# Nanobody mutations against an RNA-binding S4 domain-containing protein

The target is an RNA-binding S4 domain-containing protein from Sphingobacteriaceae.

Target sequence: MQTFTLKGEFIQMIQLLKVMNWVEHGAMAQWVVEEGLVKYNGEVDLRKRLKVKVGDIVEFDGNKVKII

Starting nanobody, numbered sequentially rather than by an antibody scheme: EVQLVESGGGLVQAGGSLRLFCAASGFTDDNYANSWLRQAPGKRREWVALILPSGTKYYADSVKDRFTISRDNAKNTVSLQMNSLKPEDTAIYFCARIELRRPRGRPHRINYWGQGTQVTVSS

Every structure and outcome here is computed, and none rests on a binding measurement.

## Leu52Ser and Pro107Asp

What happens when the binder takes Leu52Ser in CDR2 and Pro107Asp in CDR3?

Predicted affinity increases, and this variant becomes the parent, the design on which further mutations are made. Ser52 keeps the leucine's contact with target Trp31 and adds a hydrogen bond to target Glu35. Pro107 rested on target Leu37, whereas Asp107 only grazes target Asp61 and Gly62.

The binder also settles differently. Its Ser54 bonds to target Glu35, and its Leu50 and Tyr58 reach target Trp31, while Tyr58 leaves target Ala27 and binder Leu100 leaves target Glu35 and Leu37. Pairing hydroxyls with a carboxylate plausibly helps, but neither mutation can be credited alone.

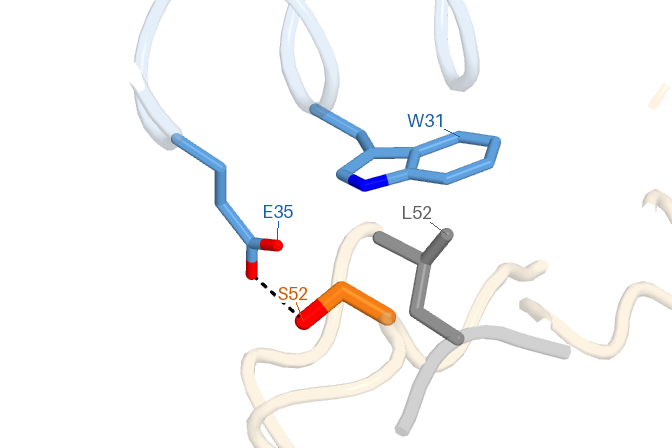
Leu52Ser is shown with target Trp31 and Glu35, with the old side chain gray, the new one orange and target residues blue. The close-ups each come from a single predicted structure, whose polar contacts are dashed; some don't hold up in repeat predictions, and the text doesn't count them.

## Asp107Pro and Asn111Asp

How does the binder fare if Asp107Pro restores the proline and Asn111Asp adds an acid further along CDR3?

Predicted affinity falls sharply, and the variant cannot be placed reliably on the target. In the parent, Asp107 hardly engages the target, but Asn111 touches and hydrogen-bonds to target Glu24. Aspartate would replace that donor with a repelling negative charge, a likely cause, although the proline may contribute.

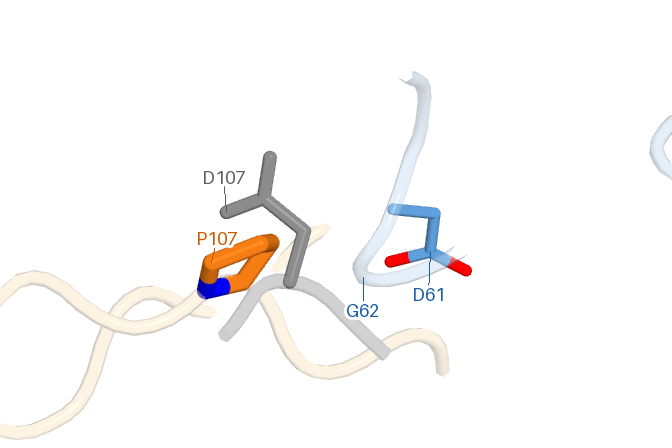
Asp107Pro is shown with target Asp61 and Gly62.

## Ile98Trp

What does the larger side chain of Ile98Trp do in CDR3?

It is predicted to be strongly deleterious. Binder Ile98 sits against target Glu24, Met28 and Trp31, and with tryptophan no dependable binding arrangement emerges. The indole probably cannot fit the space that isoleucine fills.

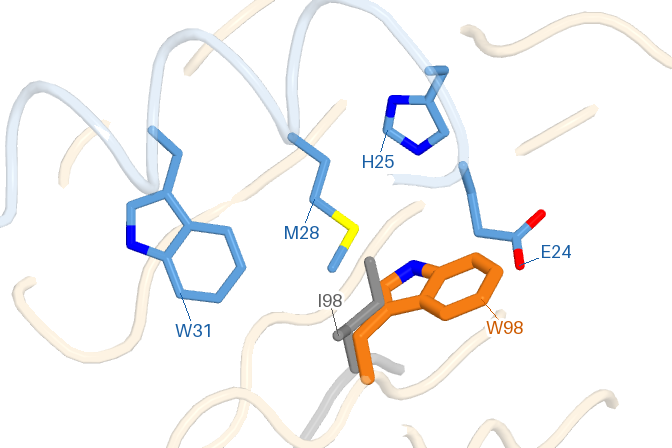
Ile98Trp appears among target Glu24, His25, Met28 and Trp31.

## Pro53Gln

How does Pro53Gln in CDR2 compare with the parent?

The variant is inferior by the score. Binder Pro53 lies against target Trp31, while the glutamine variant's placement is uncertain. Proline rings sit well on aromatic faces and restrain loops, and a flexible, polar glutamine may give up both advantages.

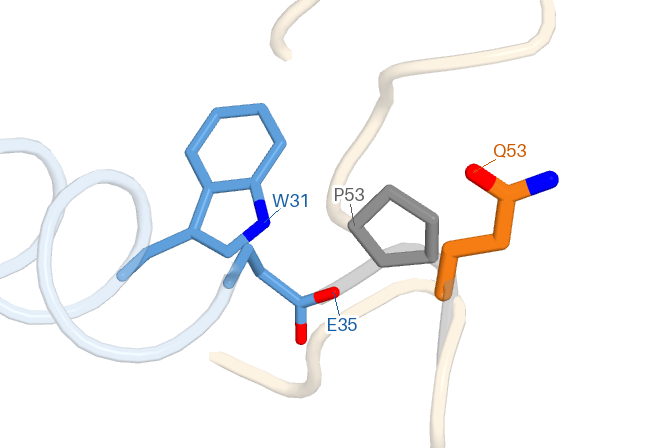
Pro53Gln is drawn with target Trp31 and Glu35.

## Ile98Val and Arg109Ala

What follows from shortening two CDR3 side chains through Ile98Val and Arg109Ala?

Predicted affinity decreases greatly, and the modelled complex becomes unreliable. Valine trims the side chain that meets target Glu24, Met28 and Trp31. Alanine removes the arginine's salt bridge to target Glu24 and its packing against Met28. Either loss could matter, and this variant does not separate them.

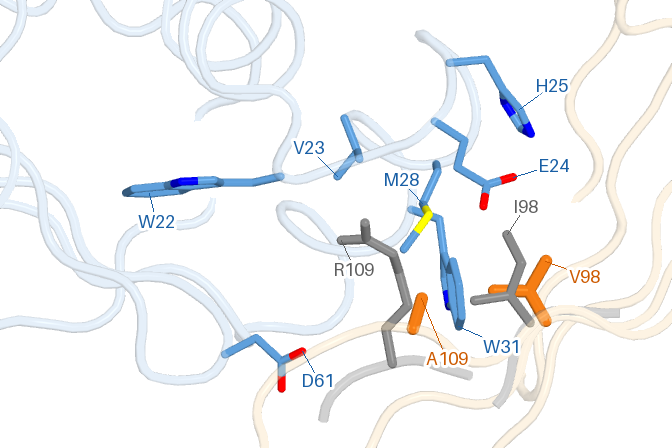
Arg109Ala and Ile98Val are shown with target Trp22, Val23, Glu24, His25, Met28, Trp31 and Asp61.

## Asn111Thr

Does it matter if Asn111Thr exchanges an amide for a hydroxyl in CDR3?

Predicted affinity rises, and Thr111 is carried forward. Like asparagine, threonine touches target Glu24 and hydrogen-bonds to it, so the local contacts do not explain the gain. Elsewhere, binder Ser35 gains a hydrogen bond to target His25, binder His108 gains one to the backbone of target Asp61, and binder Leu50 reaches target Met28, while binder Ile98 loses target Trp31. The branched threonine may seat the loop more favorably.

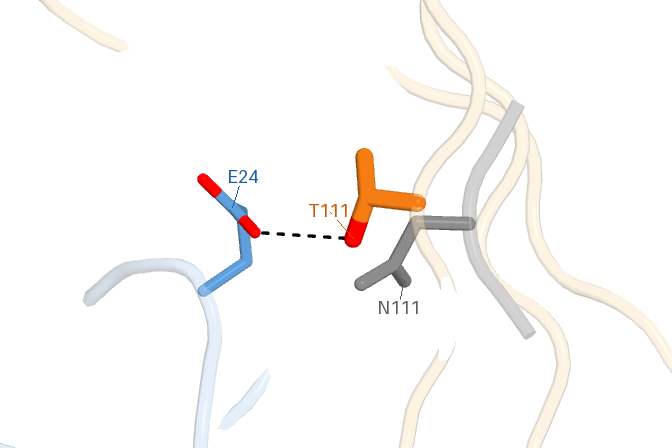
Asn111Thr appears beside target Glu24.

## Pro53Gln alongside Thr111

What does Pro53Gln do now that the parent carries Thr111?

Here it is predicted to be strongly deleterious. The proline that rests on target Trp31 is again removed, and again no trustworthy pose results. A loss in both backgrounds suggests that the proline's contact or its hold on CDR2 is important.

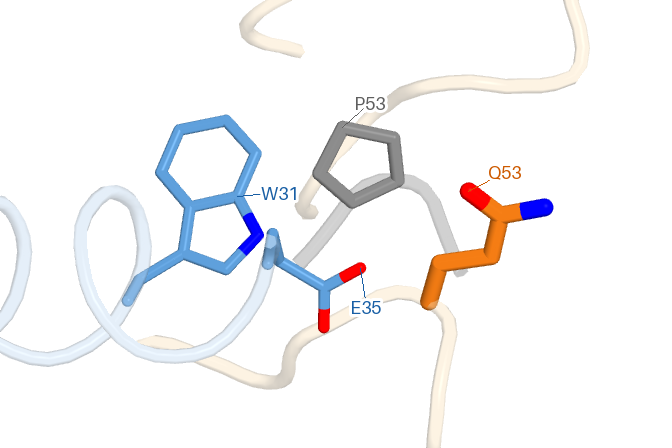
Pro53Gln is shown near target Trp31 and Glu35.

## Leu50Met

What is the effect of a longer, unbranched hydrophobic side chain in CDR2, as in Leu50Met?

Predicted affinity decreases. Met50 keeps the leucine's contacts with target Ala27, Met28 and Trp31 and even reaches His25. However, binder Tyr58 stops packing against target Glu34, and binder His108 loses its hydrogen bond to target Asp61 and its contact with Gly62. These losses, perhaps with the cost of ordering a flexible methionine, seem to outweigh the added reach.

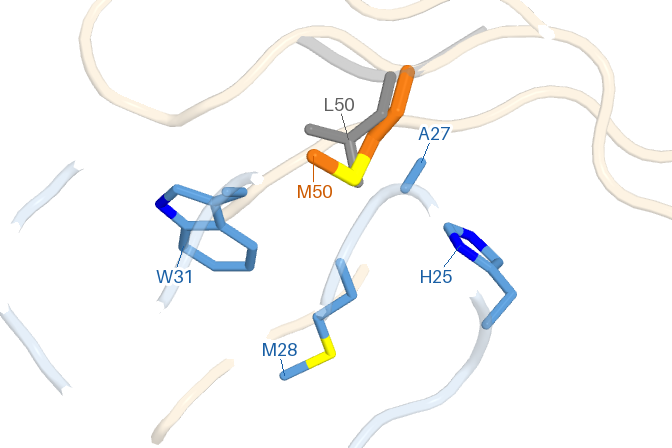
Leu50Met is drawn with target His25, Ala27, Met28 and Trp31.

## Tyr58Leu and His108Leu

How do Tyr58Leu in CDR2 and His108Leu in CDR3 act together?

The variant is far inferior by the score, and its position on the target is unresolved. In the parent, Tyr58 lies along target Gln30, Trp31 and Glu34 and hydrogen-bonds to Glu34. Binder His108 bonds to the backbone of target Asp61 and touches Gly62 and Asn63. A leucine side chain offers neither a flat ring nor a polar group, so either mutation could be responsible.

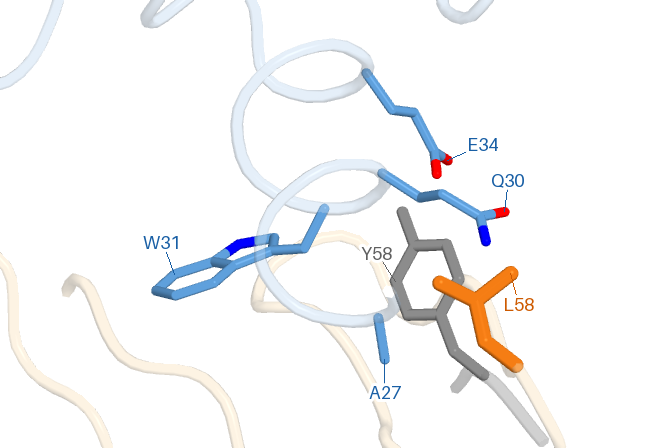
Tyr58Leu is shown with target Ala27, Gln30, Trp31 and Glu34.

## Ser52Tyr and Ile98Lys

What comes of combining Ser52Tyr in CDR2 with Ile98Lys in CDR3?

Predicted affinity falls steeply, leaving no credible model of the complex. Binder Ser52 fits beside target Trp31 while bonding to Glu35, a geometry that a bulky tyrosine is unlikely to reproduce. Binder Ile98 contacts target Glu24 and Met28. Lysine might pair with the glutamate, but it could also bury a charge against the methionine. The individual effects remain unknown.

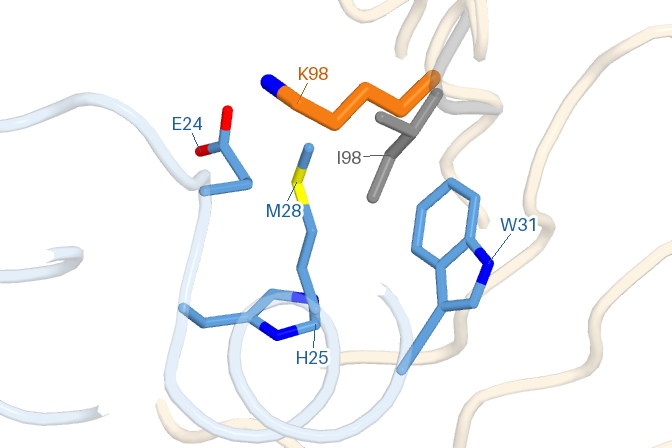
Ile98Lys, with the variant laid onto the earlier design's pose, is shown among target Glu24, His25, Met28 and Trp31.

## Arg109Tyr

What happens when Arg109Tyr trades a positive charge for an aromatic ring in CDR3?

The mutation is predicted to be beneficial, and the variant becomes the parent. Arg109 formed a salt bridge with target Glu24, bonded to the backbone of target Asn21 and lay against target Val23, Glu24 and Met28. Tyr109 keeps that packing and extends it to target Trp22. It also hydrogen-bonds to the backbone of target Glu24, while its own backbone bonds to target Asp61.

Binder Ile98 regains target Trp31, although binder His108 loses its bond to target Asp61 and its contact with Gly62. A well-fitted ring appears to be worth more here than the salt bridge.

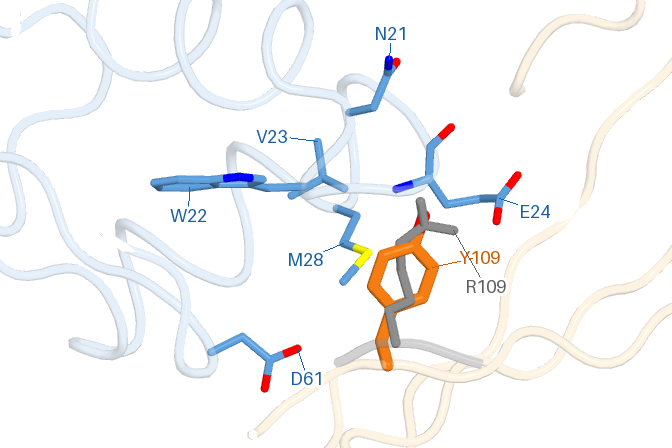
Arg109Tyr appears with target Asn21, Trp22, Val23, Glu24, Met28 and Asp61.

## Tyr58Ala

How does the binder respond when Tyr58Ala leaves only a methyl group at this CDR2 position?

Predicted affinity decreases sharply, and no well-defined pose remains. Alanine can neither span target Gln30, Trp31 and Glu34 nor supply the tyrosine's hydrogen bond to Glu34. As the only mutation, it points to Tyr58 as an anchor on the target helix.

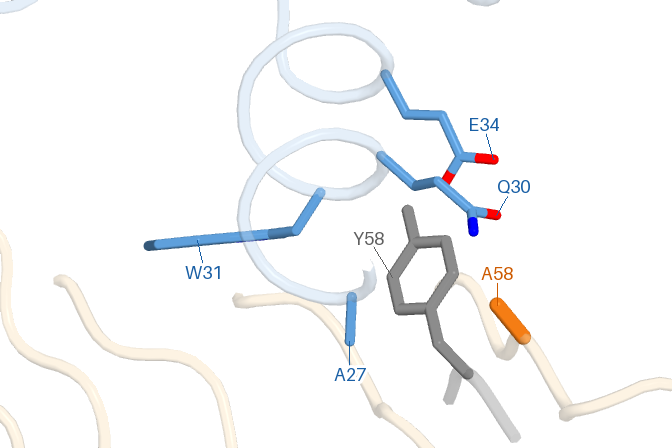
Tyr58Ala is drawn with target Ala27, Gln30, Trp31 and Glu34.

## Ser54Tyr

Ser54Tyr keeps a hydroxyl in CDR2 but mounts it on a ring, so what is the result?

By the score, the variant is far inferior. Binder Ser54 hydrogen-bonds to target Glu35, whereas the tyrosine variant cannot be positioned with confidence. Tyrosine holds its hydroxyl much farther from the backbone, probably too far for the same bond.

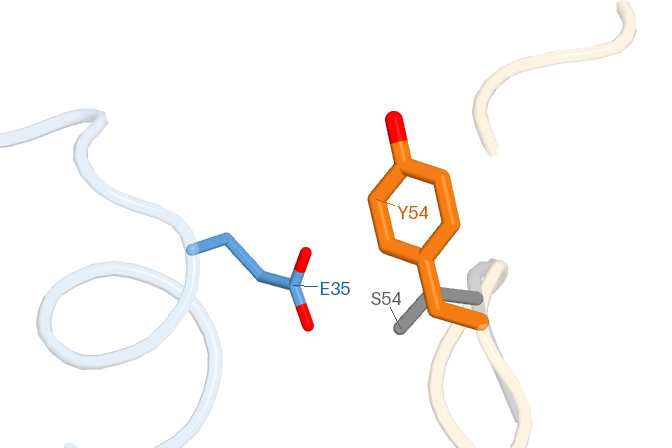
Ser54Tyr is shown beside target Glu35.

## Ile98Leu

What changes when Ile98Leu swaps this CDR3 residue for its isomer?

Predicted affinity falls by a wide margin. Isoleucine contacts target Glu24, Met28 and Trp31, but the leucine model is too uncertain to assign contacts. Since size and hydrophobicity are nearly unchanged, the position seems to depend on isoleucine's shape, including its branch next to the backbone.

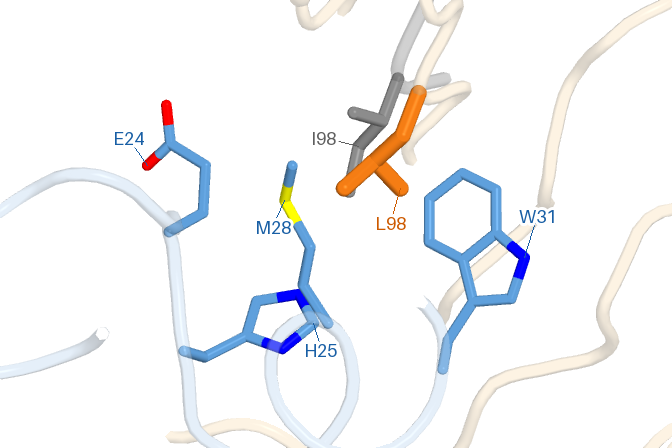
Ile98Leu appears among target Glu24, His25, Met28 and Trp31.

## Tyr58Ile

Where does Tyr58Ile, with a branched aliphatic side chain in CDR2, stand against the parent?

It is predicted to be strongly deleterious. Ile58 still touches target Gln30, but the tyrosine's contacts with target Trp31 and Glu34 vanish, including the hydrogen bond. Binder Ser35 also loses its bond to target His25, and binder Leu50 and Ile98 lose target Met28 and Glu24, respectively. Hydrophobicity alone seems insufficient, and the tyrosine may help seat the wider interface.

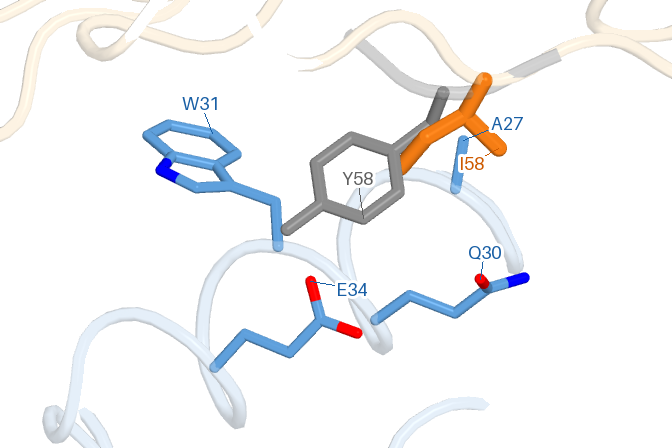
Tyr58Ile is shown with target Ala27, Gln30, Trp31 and Glu34.

## Tyr109Ala

What does removing the CDR3 ring through Tyr109Ala do?

Predicted affinity decreases. Tyr109 covered target Trp22, Val23, Glu24 and Met28 and bonded to Glu24 and Asp61, while Ala109 merely brushes Asp61. Binder Arg101 picks up a backbone hydrogen bond to target Asp61 and contacts with Asp61 and Gly62, which may partly offset the loss.

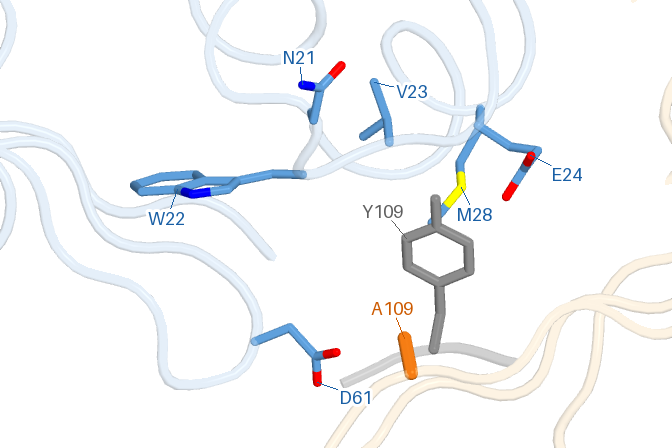
Tyr109Ala is drawn with target Asn21, Trp22, Val23, Glu24, Met28 and Asp61.

## Asp107Ser and His108Arg

How does a more positive CDR3, made by Asp107Ser and His108Arg, perform?

The pair is predicted to be roughly neutral, so the parent is retained. Both original residues only skim target Asp61. Ser107 makes no lasting contact, while Arg108 bonds to the backbone of target Asp61 and lies against Asp61 and Gly62. Binder Leu50 loses target Met28. The changes may cancel, or contacts at this edge may count for little.

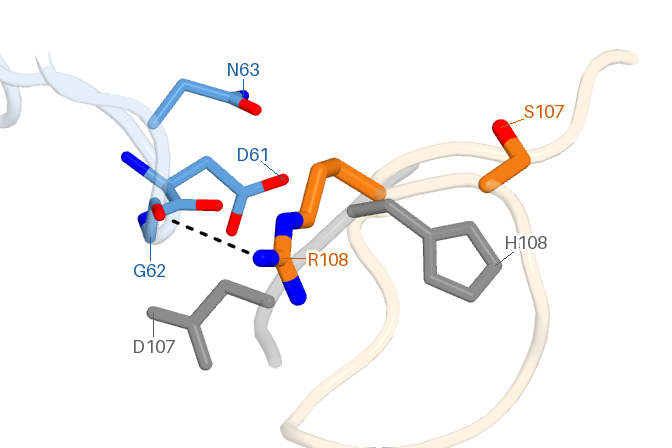
His108Arg and Asp107Ser are shown with target Asp61, Gly62 and Asn63.

## Pro53Phe

What happens when Pro53Phe puts an aromatic ring in CDR2?

The variant is far inferior by the score, with no reliable placement on the target. Phenylalanine could in principle stack on target Trp31, where the proline rests. Since polar glutamine also loses ground, proline's compact shape or backbone restraint probably matters more than hydrophobicity.

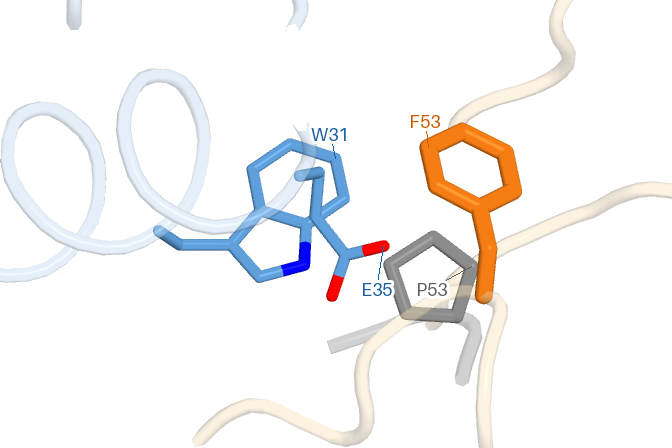
Pro53Phe appears with target Trp31 and Glu35.

## Leu52Ser, Pro107Asp, Arg109Tyr and Asn111Thr together

The best design of the series carries these four mutations. It is far superior to the start by the score, and its interface is predicted with confidence.

Final sequence: EVQLVESGGGLVQAGGSLRLFCAASGFTDDNYANSWLRQAPGKRREWVALISPSGTKYYADSVKDRFTISRDNAKNTVSLQMNSLKPEDTAIYFCARIELRRPRGRDHYITYWGQGTQVTVSS

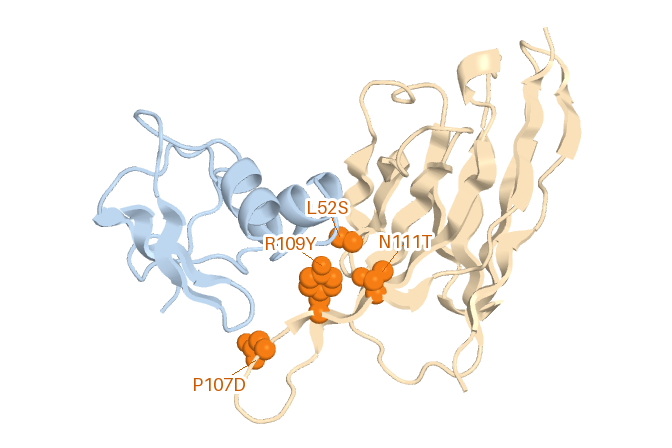
The whole final complex is shown with the target pale blue, the binder pale orange and the side chains that differ from the start as orange spheres.

## What this target wants from a binder

The predictions favor close packing around Met28 and Trp31 on the target helix. Binder Leu50 and Ile98 touch both, and binder Ala33, Ser52, Pro53, Tyr58 and Leu100 also gather around the tryptophan. Shape appears decisive, since leucine at 50, proline at 53 and isoleucine at 98 outperform every replacement tried.

At the target's acidic residues, the predictions favor hydroxyl donors of suitable reach: small serines at binder positions 52 and 54 for Glu35, tyrosine at 58 for Glu34, and threonine at 111 for Glu24. Over the target loop from Trp22 to Glu24, tyrosine at binder position 109 is preferred to arginine or alanine. Binder positions 107 and 108 seem more tolerant, at least of the polar pair tried.

The predictions argue against bulky rings at binder positions 53, 54 and 98, against removing the tyrosines at 58 and 109 and, less certainly, against an acid facing target Glu24. An added contact does not by itself raise predicted affinity, particularly when others are lost with it.